The target was a cupin type-2 domain-containing protein, possibly represented here by a single domain. Its binding site spanned a set of strands and neighbouring loops, mixing charged and polar side chains with aromatic and aliphatic ones. The binder was a nanobody of 118 residues, numbered sequentially along its chain rather than by an antibody convention. All structures and changes in binding described here were computed predictions, and none was checked by measurement.

Target sequence: MVKNLFSAIPAKLEQEAFNSLLEHNAVKIERIVSEGHTSPESGWYDQDLHEWVLIIQGEGHLEFEDGRIEKMKAGDHLNIPARVKHKVCWTDPNQKTIWLAVFYQD

Starting nanobody sequence: QVQLVETGGGLVQAGGSLRLSCATSGFPFIIKNMGWYRQAPGKERELVASIRHLGRTNYADSVKGRFTISRDNAKNTISLEMNSLKPDDTAVYYCNIVDDDGEPGENWGQGTQVTVSS

Co-folded model of the target and the binder:
Amino acid sequence: MVKNLFSAIPAKLEQEAFNSLLEHNAVKIERIVSEGHTSPESGWYDQDLHEWVLIIQGEGHLEFEDGRIEKMKAGDHLNIPARVKHKVCWTDPNQKTIWLAVFYQD
Amino acid sequence: QVQLVETGGGLVQAGGSLRLSCATSGFPFIIKNMGWYRQAPGKERELVASIRHLGRTNYADSVKGRFTISRDNAKNTISLEMNSLKPDDTAVYYCNIVDDDGEPGENWGQGTQVTVSS
């Protein structure tokens, strides 16, 4: 059945919304929707899975432990290797930002 | 085949602590959201805590500040640290593979009994 990434998005988001789109051995595909939300200030994502992330709509900024900022807008994608510390430091508060994340292992 | 094996239950006095553990096998643990459910006599199973695949947690209001869920991807386990236990926490505790909303999947273990005496 064909599904659409723009459907079933709540009008109000108290925090980021996460929806699993595909789960299979070694791979998970997830939709993430932000609207001004950021990662908690006191922590980094430090994950065992590689993450390939694409912005379908909107804009978001990723911060890495070494101080690098990657500013991403619609059409941009990035691979974050496992154990590379990162966080979302900004998302556009004036629109829904839709991320597509693919988590995978070697 | 999916296996979920809960351990760590027991009898404890009110105000005491217990740590539950859930050993898992037969599925790709690292990508799954996991949770703890409990069922008291005469009541429906209820979600106690959940942990997403990347570590974000959620807790039922009745246990916030007292219980802590954690996961160990190297061992394919989740744990529930239970502090300041109350008689109302008496139940059989089950781990489960949960969806994005914390709703339970089809596979249940035998559970582990927690009994809190006054």
């Amino acid at each position: 059945m064909v599904k659409n990434l723009f459907s079933a998005i709540p009008a109000k988001l108290e925090q980021e919304a996460f929806n699993s789109l595909l789960e299979h051995n070694a791979v998970k595909i997830e939709r993430i929707v932000s609207e001004g939300h950021t990662s908690p200030e006191s922590g980094w994502y430090d994950q065992d899975l590689h993450e390939w992330v694409l912005i379908i709509q909107g804009e978001g900024h990723l911060e890495f432990e070494d101080g690098r900022i990657e500013k991403m807008k619609a059409g941009d994608h990035l691979n974050i290797p496992a154990r590379v510390k990162h966080k979302v430091c900004w998302t556009d508060p004036n629109q829904k930002t839709i991320w597509l994340a693919v988590f995978y292992q070697d | 085949q999916v296996q979920l094996v809960e351990t760590g239950g027991g009898l404890v006095q009110a105000g005491g602590s217990l740590r539950l553990s859930c050993a898992t096998s037969g599925f790709p643990f690292i990508i799954k959201n996991m949770g703890w459910y409990r069922q008291a006599p005469g009541k429906e199973r209820e979600l106690v805590a959940s942990i997403r695949h990347l570590g974000r947690t959620n807790y039922a209001d009745s246990v916030k500040g007292r219980f802590t869920i954690s996961r160990d991807n190297a061992k394919n386990t989740i744990s529930l640290e239970m502090n300041s236990l109350k008689p109302d926490d008496t139940a059989v505790y089950y781990c489960n593979i949960v969806d994005d909303d914390g709703e339970p999947g089809e596979n249940w273990g035998q559970g582990t009994q927690v009994t809190v005496s006054s």

In the starting model, the nanobody's CDR1 lay against target E23, N25, V27, K28, D48 and L49. CDR2 reached target Q15, F18, K28, E30, Q47 and F103, while CDR3 met target N19 and S20. Each round made substitutions in the best design so far and was compared with it.

Round 1 introduced I31D in CDR1, and predicted affinity was much lower. The isoleucine had rested against target E23, V27 and K28, with its backbone hydrogen-bonded to K28. The variant could not be placed reliably, but a carboxylate is plausibly ill suited to a partly nonpolar spot beside a glutamate.

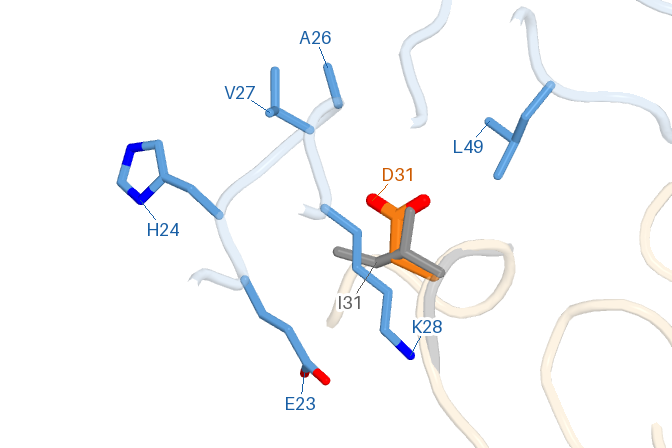
I31D overlaid on the earlier pose near target E23, V27 and K28, with the old side chain gray, the new one orange and target residues blue. Each close-up shows one of several predicted models, with close polar atoms joined by dashes; the description keeps to bonds found in a majority of the models.

Round 2 combined I30V in CDR1 with H53R in CDR2, a pairing expected to reduce affinity sharply. Binder I30 had contacted target D48 and L49, while H53 had lain against target K28 and F103 and hydrogen-bonded to target E30. No dependable pose emerged, and this round could not separate the two effects.

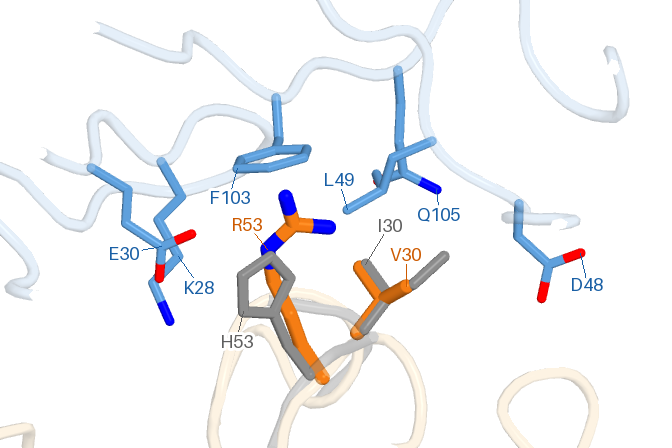
I30V and H53R overlaid on the earlier pose, with target K28, E30, L49 and F103.

In round 3, H53R was made alone, and predicted affinity again fell steeply. The binding mode was uncertain, but this substitution was enough to cause a large loss. Arginine could in principle pair with target E30, yet its length and positive charge probably fit poorly beside target K28, where the compact histidine ring had sat.

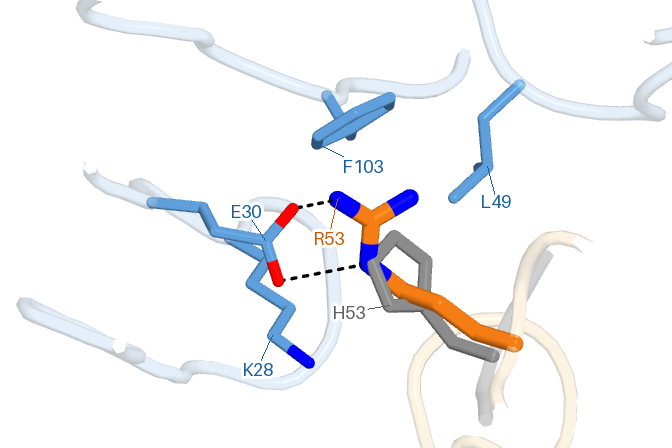
H53R beside target K28, E30 and F103.

Round 4 paired I31D with R56L in CDR2 and gave a far lower predicted affinity. Leucine could not reproduce the hydrogen bond from binder R56 to target Q15, though no trustworthy pose was obtained. Since I31D had been damaging by itself, little could be learned about R56L.

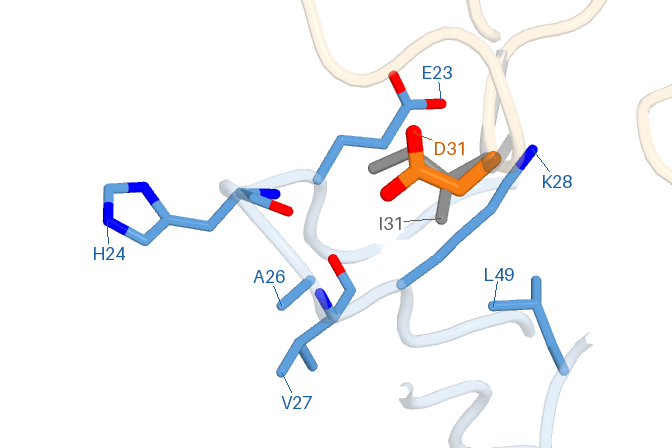
I31D overlaid on the earlier pose, near target E23, V27 and K28.

The substitutions of round 5, K32H in CDR1 and R56F, were expected to reduce affinity. They replaced the binder's salt-bridge partner for target E23 with a mostly neutral ring and removed its hydrogen-bond donor to target Q15. With the pose unresolved, either could have been responsible.

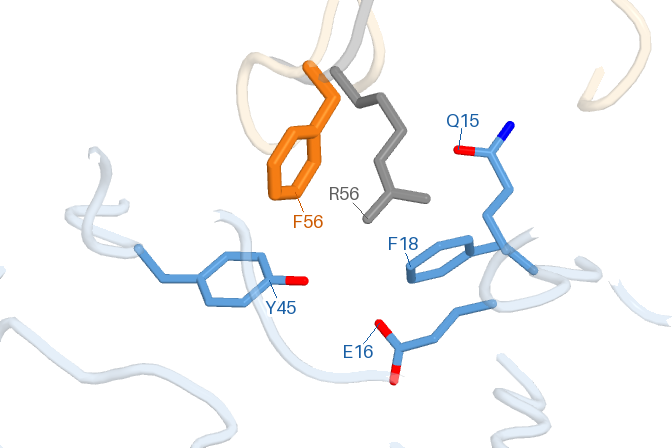
R56F near target Q15, E16, F18 and Y45.

With K32R and the CDR3 substitution D100A in round 6, predicted affinity was much lower. Binder D100 had touched target N19 and S20 and hydrogen-bonded to the S20 backbone, which an alanine side chain cannot do. Arginine preserved the charge at position 32 but altered its geometry. No reliable pose was available to distinguish these explanations.

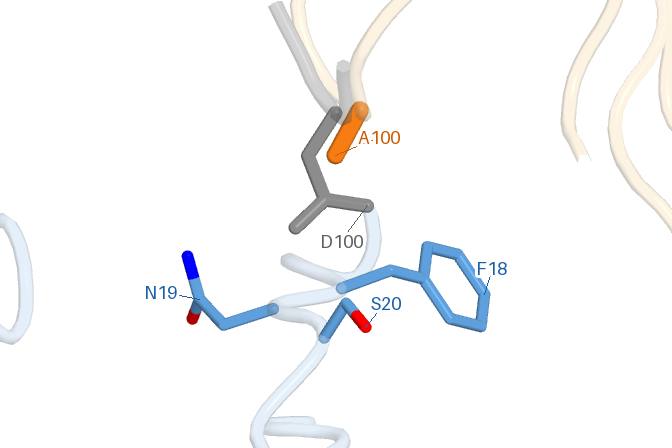
D100A near target F18, N19 and S20.

Round 7 tested R52G in CDR2, which left predicted affinity essentially unchanged and was not retained. The arginine had lain against target F18 and formed a salt bridge with target E30, whereas glycine made no stable contact. Relief of repulsion from nearby target K28 may have offset those losses.

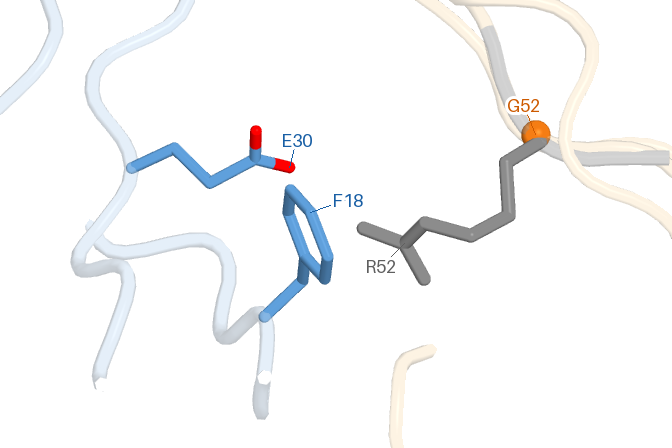
R52G beside target F18 and E30.

Round 8 brought together I30V and D100E, and predicted affinity was lower. Both were conservative, shortening the side chain against target D48 and L49 and lengthening the acid beside target S20. The pose was too uncertain to show which mattered.

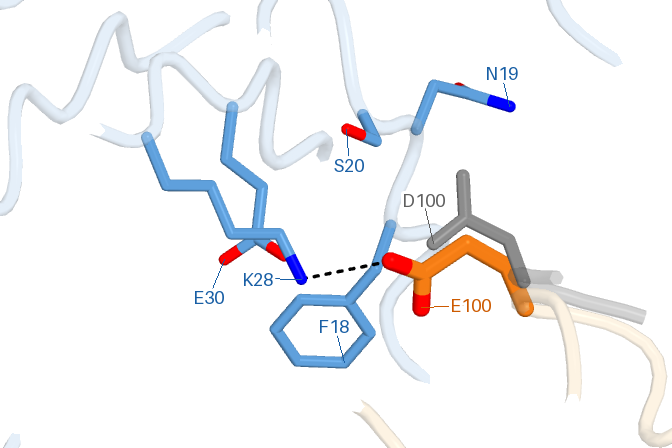
D100E near target F18, N19, S20 and E30.

In round 9, L54R in CDR2 was expected to enhance affinity, and the variant became the best design so far. Like the leucine, the arginine contacted target Q47 and F103, but it also lay against target Y45 and formed a salt bridge with target E51. Either the added aromatic contact or the charge pair could account for the gain.

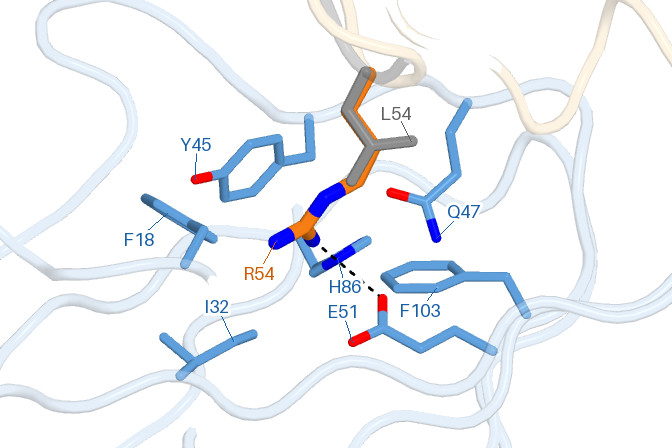
L54R among target Y45, Q47, E51 and F103.

Round 10 added P28K in CDR1 and R56K, with no appreciable change in predicted affinity. The lysine at binder position 28 kept the contact with target N25 and gained a hydrogen bond to target Q105, while that at 56 still bonded to target Q15. The extra bond brought no evident net benefit, and neither substitution was kept.

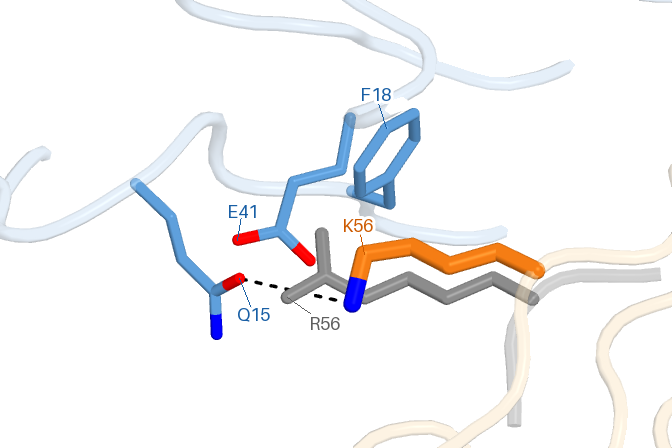
R56K near target Q15, F18 and E41.

For I31M with D100E in round 11, predicted affinity was higher, and both were carried forward. Methionine retained the contacts with target V27, K28 and L49 and the backbone hydrogen bond, while exchanging target E23 for A26. Glutamate kept the bond to the target S20 backbone and also reached target F18. Elsewhere, binder R54 gained hydrogen bonds to target Q47 and H86, and binder R56 traded target Q15 for a salt bridge with E16. The longer side chains may have fitted the surface better, but neither could be credited alone.

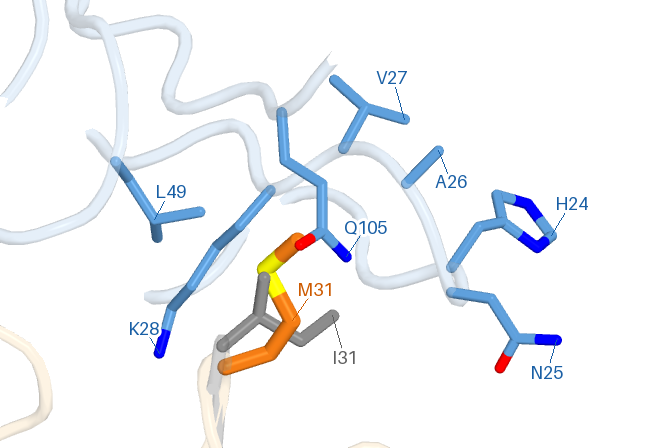
I31M against target A26, V27, K28 and L49.

Round 12 made the single substitution K32F, which was expected to reduce affinity greatly. Phenylalanine still touched target E23 but could not form the lysine's salt bridge, suggesting that this acid needed a charged partner. Binder R54 and R56 also lost their bonds to target H86 and E16, respectively.

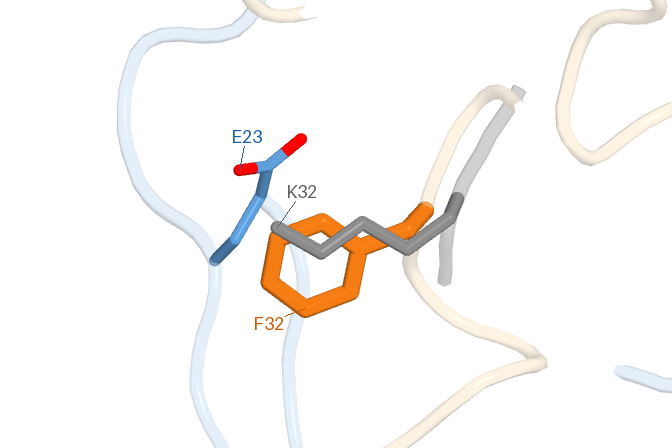
K32F beside target E23.

Round 13 combined I30L with K32Y, and predicted affinity declined. Leucine added target D48 to the existing L49 contact, while tyrosine rested against target E23 without a charge pair. The lost salt bridge was a likely cause, although the substitutions were not separated.

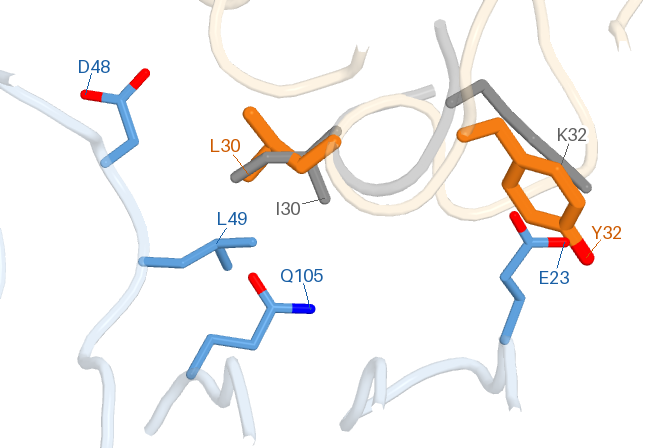
I30L and K32Y with target E23, D48 and L49.

In round 14, I30L was accompanied by E100R, and predicted affinity was far lower. Leucine contacted target L49 and Q105. Arginine remained against target F18 but lost N19 and the hydrogen bond to the S20 backbone. Its inability to accept such a bond may have contributed.

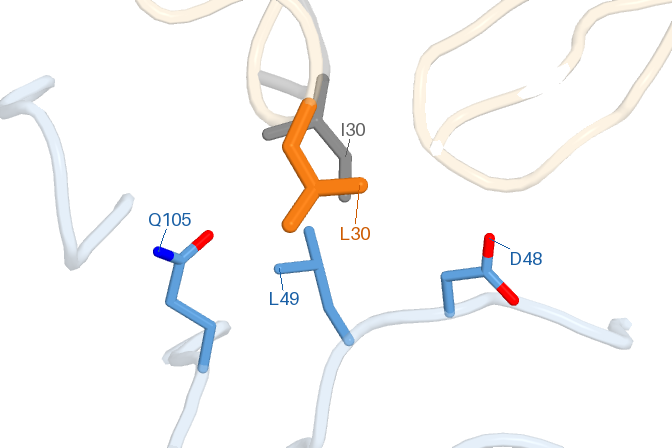
I30L near target D48, L49 and Q105.

Round 15 introduced M31A and E100L, together expected to reduce affinity substantially. Alanine kept the backbone bond to target K28 and touched E23, but lost target A26, V27 and L49, while leucine made no lasting contact. The nanobody shifted on the target, consistent with both CDR1 and CDR3 having been loosened.

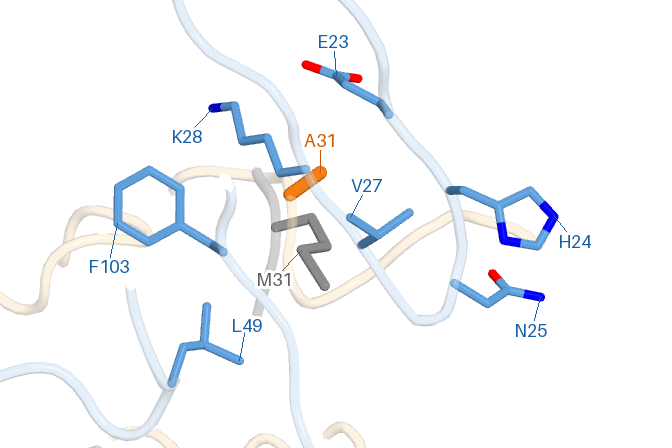
M31A near target E23, V27, K28 and L49.

Round 16 paired R54V with R56S, giving a higher predicted affinity and a new best design so far. Valine lay against target Y45, Q47 and F103 but gave up the arginine's hydrogen bonds and its salt bridge to target E51. Serine lost the bridge to target E16 and only grazed Y45, and binder H53 lost its bond to target E30. These contacts did not explain the gain, though smaller side chains may have cost less to desolvate and immobilize.

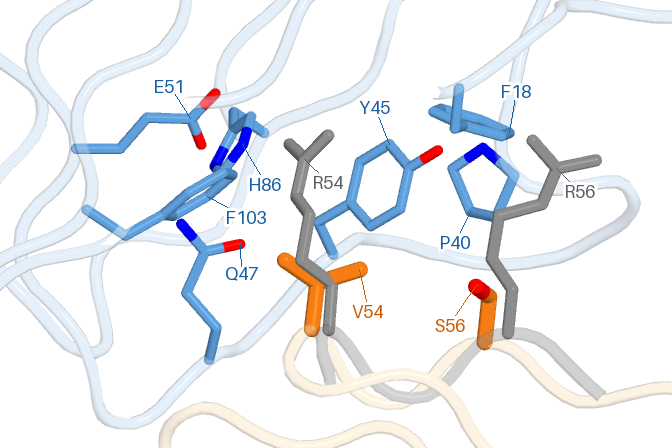
R54V and R56S near target Y45, Q47, E51 and F103.

The CDR1 substitutions I30T and N33Q in round 17 were expected to reduce affinity. Threonine still met target L49, though with a more polar side chain, and glutamine lost the asparagine's marginal contact with target K28. Binder E100 also lost contact with target F18. None of these small differences clearly accounted for the result.

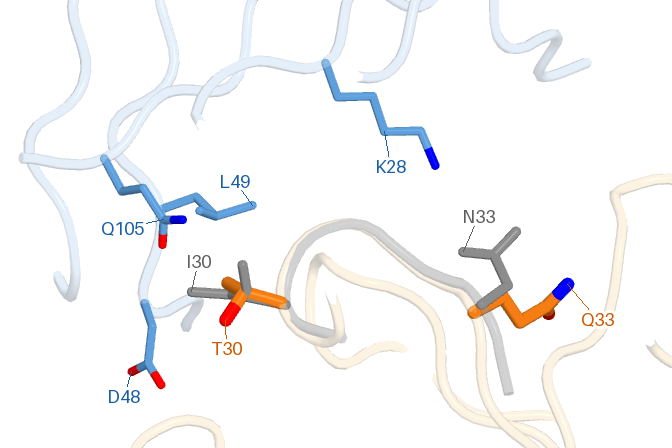
I30T and N33Q with target K28, D48 and L49.

Round 18 tested I30L with S56R, and predicted affinity was lower. Leucine reached target Q105 as well as L49, and arginine restored the salt bridge to target E16. The added contacts therefore offered no explanation, and either substitution could have caused the decline.

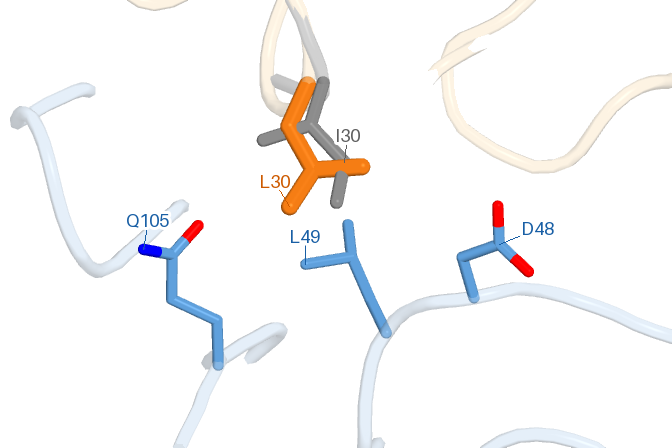
I30L beside target D48, L49 and Q105.

The best design overall was that of round 16, which differed from the start by I31M, L54V, R56S and D100E. Its interface was modelled with confidence, and its predicted affinity was far higher than that of the starting nanobody.

Final nanobody sequence: QVQLVETGGGLVQAGGSLRLSCATSGFPFIMKNMGWYRQAPGKERELVASIRHVGSTNYADSVKGRFTISRDNAKNTISLEMNSLKPDDTAVYYCNIVDEDGEPGENWGQGTQVTVSS

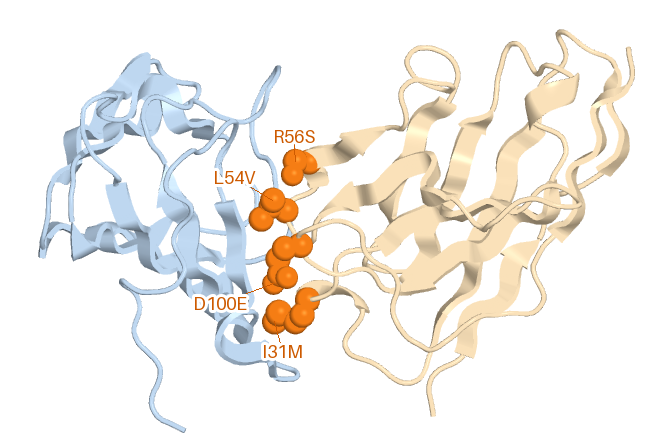
The final complex, with the target pale blue, the nanobody pale orange and the side chains differing from the start as orange spheres.

Taken together, the predictions favored a sizeable nonpolar side chain at binder position 31 against target V27, K28 and L49, lysine at 32 paired with target E23, and histidine at 53 beside target K28 and F103. At 54 they favored contact with target Y45, Q47 and F103, which valine supplied without any charge. At 100 they favored an acid bonded to the target S20 backbone, with glutamate successful alongside methionine at 31. Isoleucine at 30 was never bettered, although its replacements were tested only in combination. Serine sufficed at 56, and the salt bridge from binder R52 to target E30 appeared dispensable in the starting design. The clearest substitutions to avoid were aspartate at 31, phenylalanine at 32 and arginine at 53, and additional polar contacts were not in themselves a reliable guide to higher predicted affinity.